# Mutating a nanobody against a tetratricopeptide repeat protein

The target was a tetratricopeptide repeat protein from Candidatus Microthrix sp., or possibly one domain of it: TPDAVRAHSVSLNKIGDVYRAQGDWTQAEAAYQSSLNIRERLAEQLGTPEALRDHSISLNKLSELQDLVEPGS

The starting nanobody was: QVQLVETGGGLVQAGGSLRLSCAASGNISDDYAMGWFRQAPGKQRELVAAILVGDYTKYADSVKGRFTISRDNTKGSVYLQMNSLKPEDTAVYYCAAVSSDEDADPQYYWGRGTQVTVSS

Computed backbone of the complex, before any changes:
């Protein structure tokens, strides 16, 4: 169901947060990307403000992580 | 307190164009997702277009190629350019903003709506 699929994406973001706190950027990125993929599909399917917010949060998580990995040239 | 105000609605003939504008009366940071929803009489409100963090855009299938969403980050304004309008686009169009800060309670803002009527 959409609620179960959403709950999975929340768990993936939390897993990403744990890896980020441990400095494991590779595993953090993989978890956040998996969550983003789910949320992108949910936003397309549901078109609700909640789904759009979730999608934006996942985009922001990846962007913030990429800044940590490559903070300059 | 944030208020969203839509402008640019009206009556237009099929094939015509309209540009909707949405202005915030308070401070809305650029980490808000903003978008346009519409509701025709007797139908459920549906997403038309959204612009997310990092200027990522989404469109309903029914408007792809005809509508373009954009945002002026310096003004906190969002726009919807509607081209090749059809009678089935007739609806009240609502601007919406939703906070994307995971650490805070979600904040949802809606405008009062602007009527778009497309005559055949």
């Amino acid at each position: 169901t959409p609620d179960a699929v959403r709950a999975h994406s929340v768990s993936l973001n939390k897993i990403g947060d744990v890896y980020r706190a441990q400095g494991d950027w590779t595993q953090a990125e993989a978890a956040y990307q998996s969550s983003l993929n789910i949320r992108e599909r949910l936003a397309e399917q549901l078109g609700t403000p909640e789904a759009l917010r979730d999608h934006s949060i996942s985009l922001n998580k990846l962007s913030e992580l990429q800044d940590l990995v490559e903070p300059g040239s | 307190q944030v208020q969203l105000v839509e402008t640019g609605g009206g009556l237009v003939q099929a094939g015509g164009s309209l540009r909707l504008s949405c202005a915030a009366s308070g401070n809305i940071s650029d980490d808000y997702a903003m978008g346009w929803f519409r509701q025709a009489p007797g139908k459920q409100r549906e997403l038309v277009a959204a612009i997310l963090v990092g200027d990522y855009t989404k469109y309903a299938d029914s408007v792809k190629g005809r509508f373009t969403i954009s945002r002026d980050n310096t003004k906190g304004s969002v726009y919807l350019q509607m081209n090749s309008l059809k009678p089935e686009d007739t609806a009240v169009y609502y601007c919406a903003a939703v906070s994307s800060d995971e650490d805070a309670d979600p904040q949802y803002y809606w405008g009062r709506g602007t009527q778009v009527t497309v005559s055949s």

The site was largely helical, spanning target residues Glu40 to Ser63, with Asn13 and Asp17 alongside. Numbering is sequential along each chain rather than following an antibody scheme. All structures and outcomes here are predictions, and none was checked in the laboratory.

Each variant was compared with the baseline, the best design up to that point. The starting nanobody could not be placed reliably on the target.

## L52M

L52M exchanged the binder's CDR2 leucine, whose contacts were unknown, for a more flexible hydrophobic residue. The mutation was predicted to be neutral and was not kept. The binding mode remained uncertain.

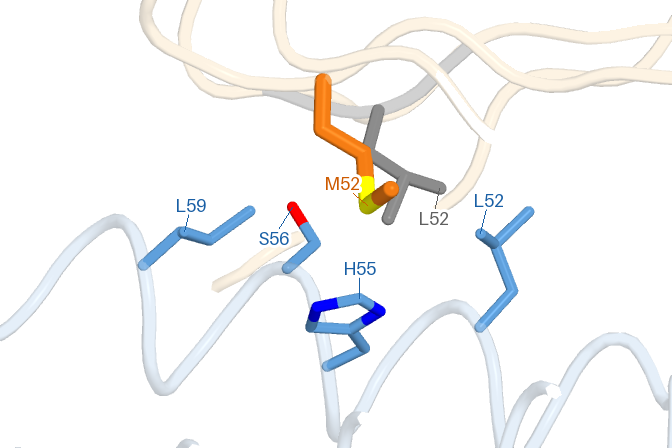
L52M near target Leu52, His55, Ser56 and Leu59, with the old side chain gray, the new one orange and target residues blue. Here and below, any dashes link polar atoms that lie close in one sampled model; the text follows the consensus of the predictions, so the two can differ.

## E102W

E102W replaced a CDR3 acid, also without reliable contacts, with a large aromatic. It was predicted to impair binding and was dropped. With neither design confidently placed, no contact could explain why.

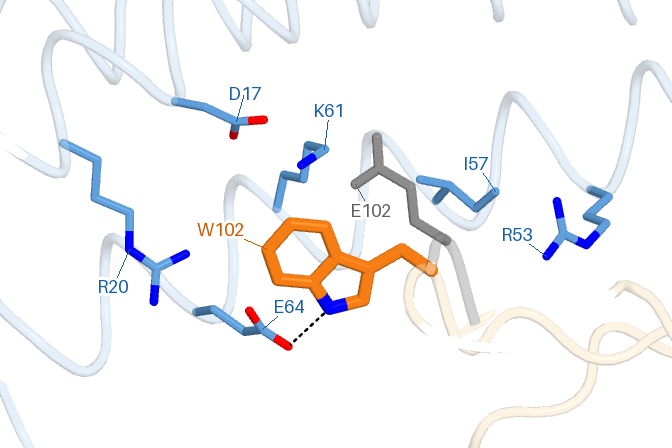
E102W near target Asp17, Arg53, Ile57 and Lys61.

## V53S

V53S put a small hydroxyl side chain in place of a CDR2 valine with no established partners. This variant was expected to be a stronger binder and became the baseline.

A defined pose emerged. Binder Ser53 lay against target Ser56, hydrogen-bonded to it through the backbone, and also bonded to target Asn60. A hydroxyl probably suited these polar neighbors better than valine's methyl groups.

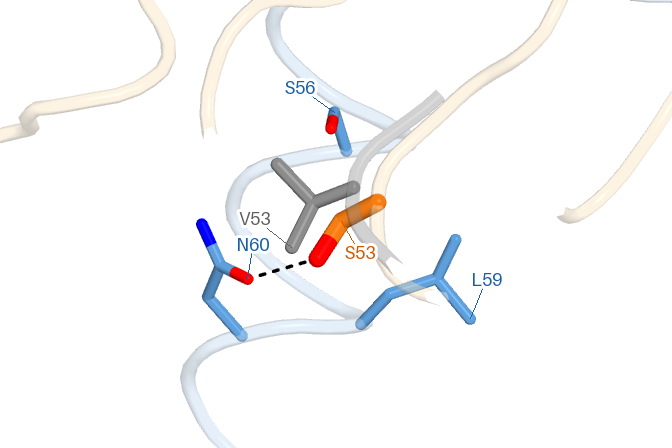
V53S near target Ser56, Leu59 and Asn60.

## G54L

Binder Gly54 had no consistent contact with the target. Adding a side chain with G54L was predicted to be beneficial, and the mutation was carried forward.

Leu54 rested on target Ser63, and binder Ser53 gained hydrogen bonds to target Ser56, although binder Phe37 lost touch with target Leu52. Leucine may have covered spare surface while steadying the loop.

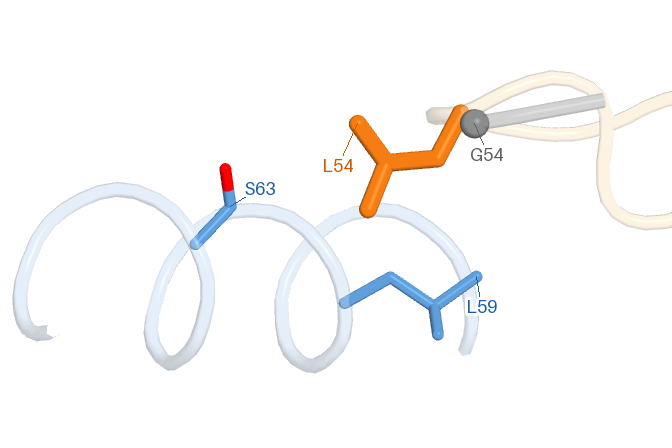
G54L near target Leu59 and Ser63.

## L54F and S99F

Phenylalanine replaced both binder Leu54, which touched target Ser63, and Ser99, whose backbone bonded to target Arg53. The pair was predicted to be strongly deleterious and was discarded. The pose became unreliable, perhaps through crowding, but either ring could have been responsible.

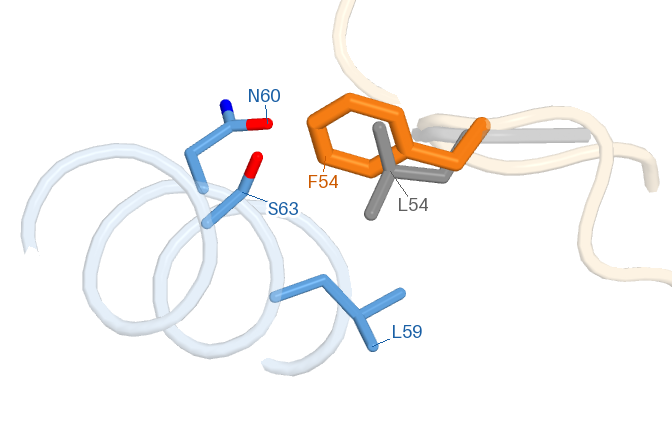
L54F near target Leu59, Asn60 and Ser63.

## S53Y

Binder Ser53 hydrogen-bonded to target Ser56 and Asn60 and touched Leu59. S53Y was expected to give a much weaker binder, so serine stayed.

Tyrosine kept the backbone bond and packed against all these residues, but the side-chain hydrogen bonds vanished, as did binder Leu54's contact with target Ser63. Its hydroxyl probably sat too far out to substitute for serine's.

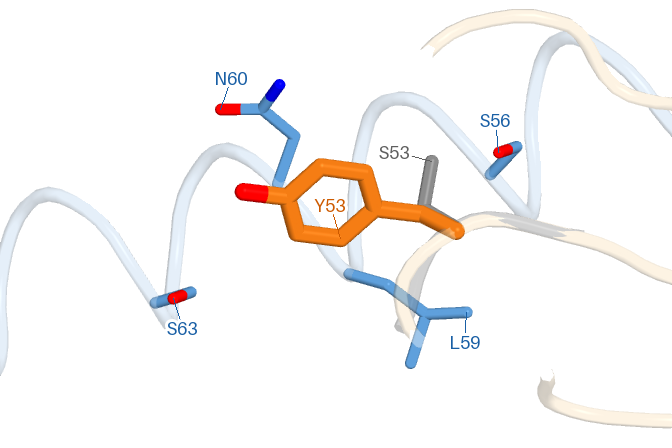
S53Y near target Ser56, Leu59, Asn60 and Ser63.

## L52F

Binder Leu52 nestled against target Leu52, His55 and Leu59. L52F was predicted to impair binding severely and was rejected.

The ring also reached target Ser56, but binder Phe37 shifted, and binder Leu47 and Ala50 lost contacts. The extra bulk seemed to displace the surrounding interface.

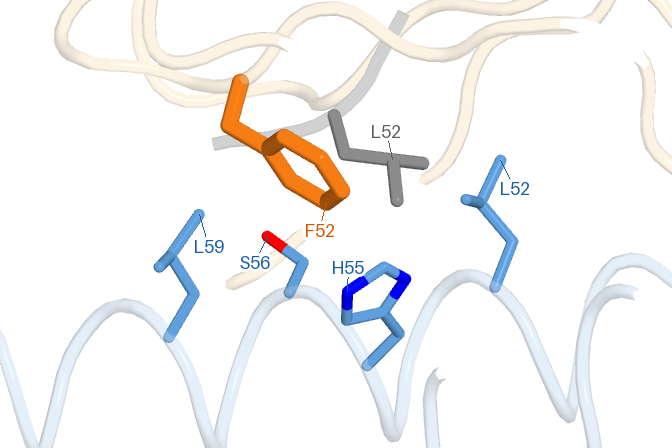
L52F near target Leu52, His55, Ser56 and Leu59.

## D31N

D31N removed the charge from a CDR1 residue that only grazed target Asn60. Predicted binding was essentially unchanged, and the baseline stood. Asn31 made no lasting contact, suggesting a peripheral position.

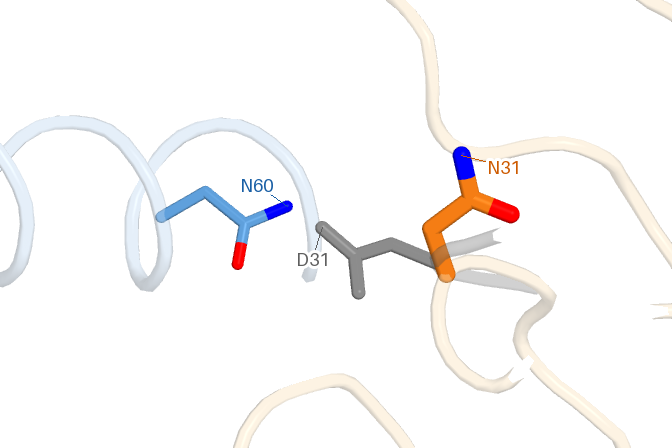
D31N near target Asn60.

## K58M and D101Q

Binder Lys58 packed against target Ala43 and Leu52 and formed a salt bridge with Glu44, while binder Asp101 bonded to target Arg53 through its backbone. Together, K58M and D101Q were predicted to improve binding, and both entered the baseline.

Met58 gave up the salt bridge but packed against the same residues, and Gln101 kept the backbone bond. Binder Glu102 gained a hydrogen bond to target Asn13, and binder Asp61 no longer sat near the like-charged target Glu44. Methionine may have suited the partly nonpolar patch, though neither mutation was tried alone.

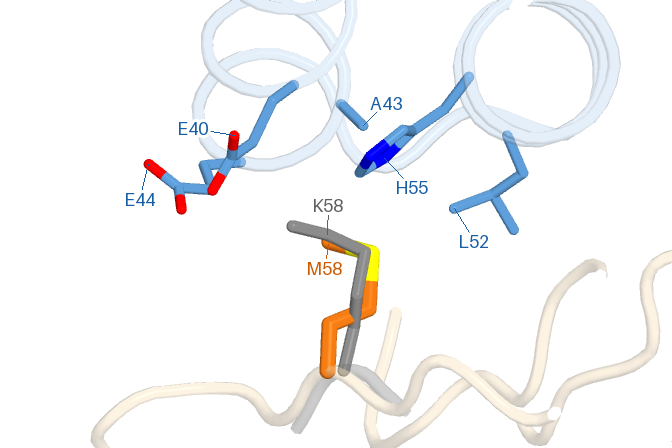
K58M near target Ala43, Glu44 and Leu52.

## S53L

S53L placed a hydrophobic side chain where binder Ser53 bonded to target Ser56 and Asn60. The mutation was predicted to be highly deleterious and was not retained.

Leucine touched both residues, but of the position's hydrogen bonds only the backbone one survived. Binder Glu102 also lost its bond to target Asn13. Packing apparently could not replace a well-placed hydroxyl.

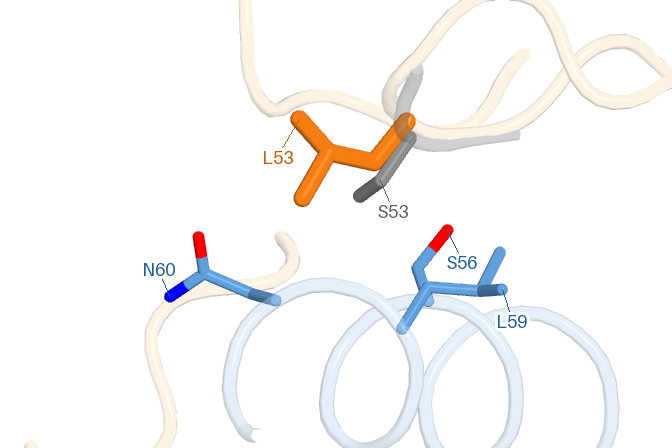
S53L near target Ser56, Leu59 and Asn60.

## D103W

Binder Asp103 formed a salt bridge with target Arg53. D103W was predicted to be neutral and was set aside. Tryptophan found no steady partner, so the bridge, perhaps exposed to solvent, seemed to contribute little.

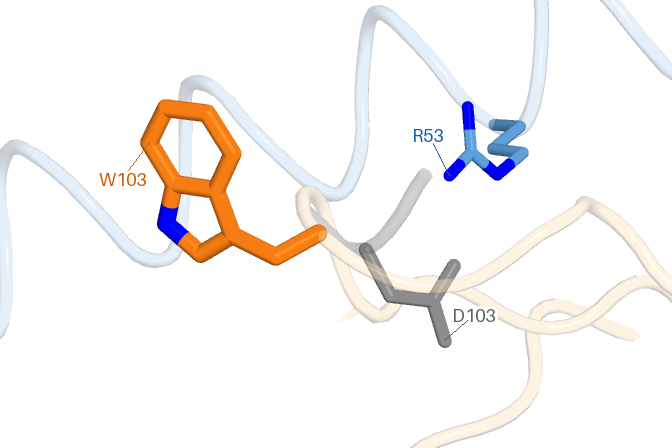
D103W near target Arg53.

## L52F with Met58 and Gln101 present

L52F was tried on the updated baseline, where binder Leu52 still touched target Leu52, His55 and Leu59. A much weaker binder was again expected, and leucine remained.

The ring reached target Ser56 as before, and this time binder Ser53 lost its hydrogen bonds to that residue. Both attempts suggested too little room for phenylalanine.

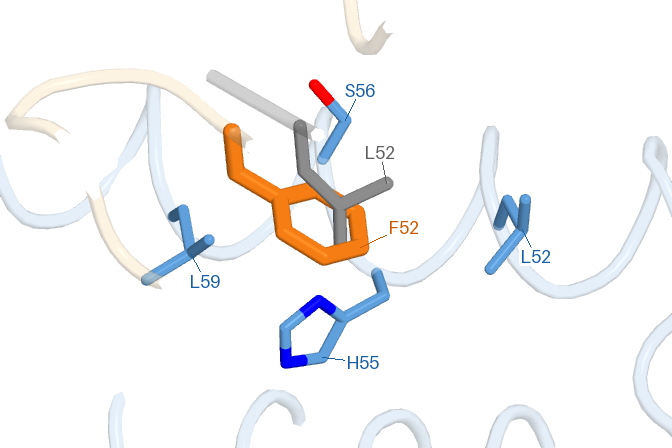
L52F near target Leu52, His55, Ser56 and Leu59.

## Y108I

Tyr108, in the binder's CDR3, lay against target Pro49 and Glu50. Y108I was predicted to improve binding and was adopted.

Isoleucine kept those contacts, while the backbones of binder Ser100 and Glu102 gained hydrogen bonds to target Asn60 and Arg53, respectively. The smaller side chain may have let CDR3 settle closer.

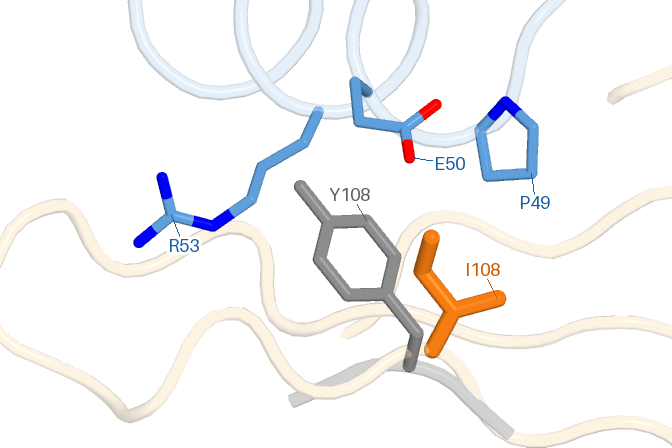
Y108I near target Pro49, Glu50 and Arg53.

## Y56D

Binder Tyr56 hydrogen-bonded to target Glu40 and packed against His55 and Leu59. Y56D was predicted to be severely deleterious and was abandoned.

No dependable pose remained. Aspartate lacked the ring's reach and packing surface, and its charge may have been repelled by target Glu40.

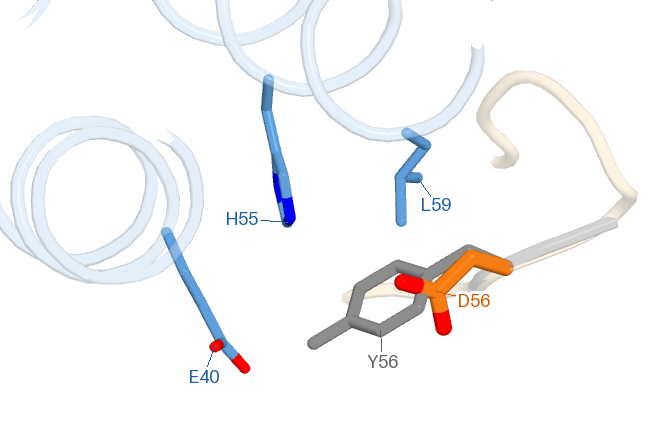
Y56D near target Glu40, His55 and Leu59.

## M34V

Met34, in the binder's CDR1, made no steady target contact. The M34V variant was expected to be a stronger binder and became the baseline.

Val34 did not engage the target either, but neighboring Ala33 now touched target Leu52. The effect was probably indirect, perhaps through altered packing inside the nanobody.

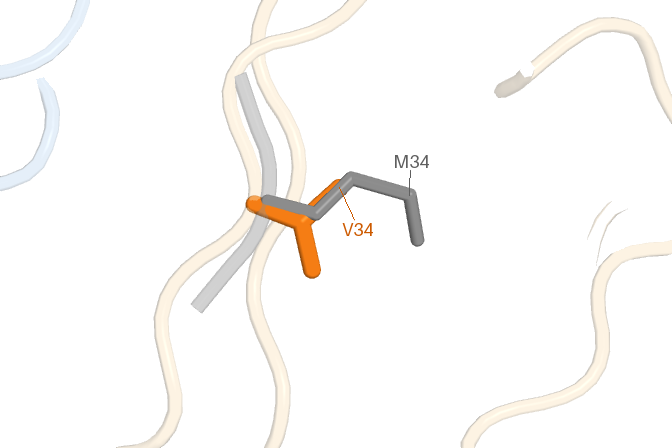
M34V, with no target residue close enough to draw.

## S53D and Y56H

This variant changed binder Ser53, bonded to target Ser56 and Asn60, along with Tyr56, which engaged target Glu40, His55 and Leu59. It was predicted to impair binding, and neither mutation was kept.

Asp53 retained packing but only the backbone hydrogen bond, and His56 touched only target Leu59. Binder Ala33 and Ser100 also lost contacts. Both mutations removed polar interactions, so their shares could not be separated.

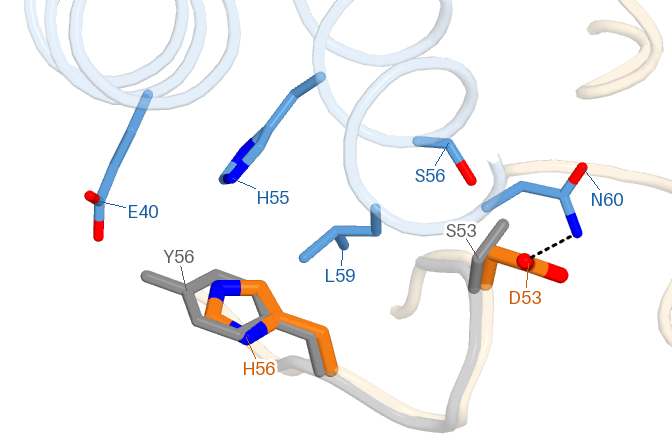
S53D and Y56H near target Glu40, His55, Ser56, Leu59 and Asn60.

## Y56A and S100L

Y56A removed the ring that met target Glu40, His55 and Leu59, while S100L replaced a serine bonded to target Ser56 and Asn60. The combination was expected to be a far weaker binder and was dropped.

Ala56 merely brushed target Leu59, and Leu100 traded hydrogen bonds for packing against target Arg53 and Ser56. Binder Leu54, Met58 and Glu102 lost contacts too. Either mutation could have loosened the fit.

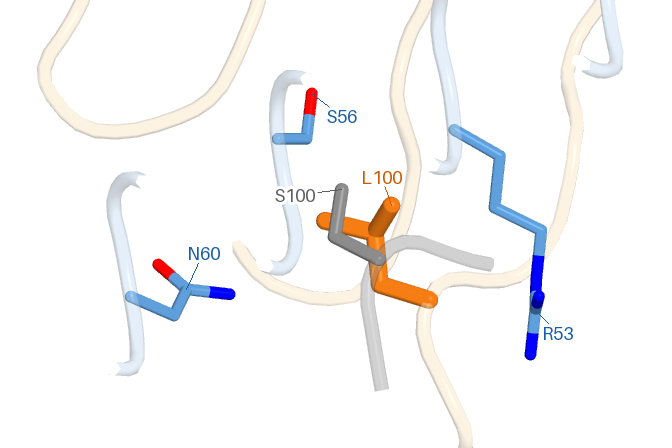
S100L near target Arg53, Ser56 and Asn60.

## A104L

Binder Ala104 bonded to target Arg53 through its backbone. A104L was predicted to make little difference and was not adopted. The bond persisted, and the larger side chain probably pointed away from the target.

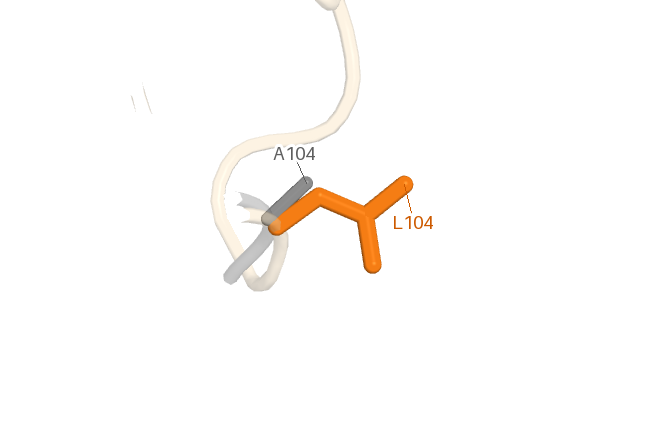
A104L, with no target residue close enough to draw.

## A33Y and S100R

Large side chains replaced binder Ala33, which touched target Leu52, and Ser100, which bonded to target Ser56 and Asn60. The pair was predicted to impair binding greatly and was rejected.

The nanobody could no longer be placed with confidence. Crowding at either position, or repulsion between binder Arg100 and target Arg53, may have contributed.

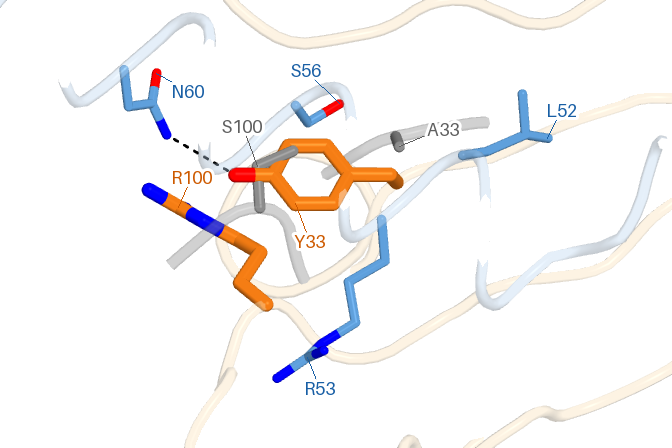
A33Y and S100R near target Leu52, Arg53, Ser56 and Asn60.

## The resulting design

The best design carried M34V, V53S, G54L, K58M, D101Q and Y108I. It had a confidently modelled interface and was expected to be a much stronger binder than the starting nanobody.

Its sequence was: QVQLVETGGGLVQAGGSLRLSCAASGNISDDYAVGWFRQAPGKQRELVAAILSLDYTMYADSVKGRFTISRDNTKGSVYLQMNSLKPEDTAVYYCAAVSSQEDADPQIYWGRGTQVTVSS

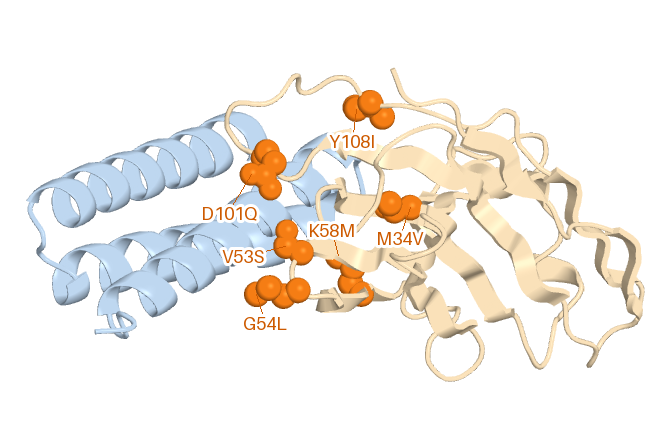
The final complex, with the target pale blue, the binder pale orange and side chains differing from the start shown as orange spheres.

## What the predictions favor

In CDR2, the predictions favor a small hydroxyl side chain at binder position 53, facing target Ser56 and Asn60. Around it, they favor leucines at binder positions 52 and 54, and tyrosine at 56 to cover target His55 and Leu59 while reaching Glu40. Binder Met58 fits over target Ala43, Glu44 and Leu52, though its predicted benefit was seen only together with Gln101.

In the modelled CDR3, backbone hydrogen bonds surround target Arg53. Binder Ser100 bonds to target Ser56 and Asn60, and Glu102 pairs with target Lys61 and Asn13 despite nearby Asp17. Isoleucine is preferred to tyrosine at binder position 108, joining framework Phe37 and Trp110 against target Pro49. Away from the interface, valine is favored over methionine at binder position 34.

The predictions argue against phenylalanine at binder position 52, larger residues at 53 and removal of the tyrosine at 56. Bulk at 33, 99 and 100 is also suspect, although it was tried only in paired mutations, while the changes at 31, 103 and 104 made little difference. Overall, the models favor a snug fit that preserves the hydrogen bonds to the target's helix.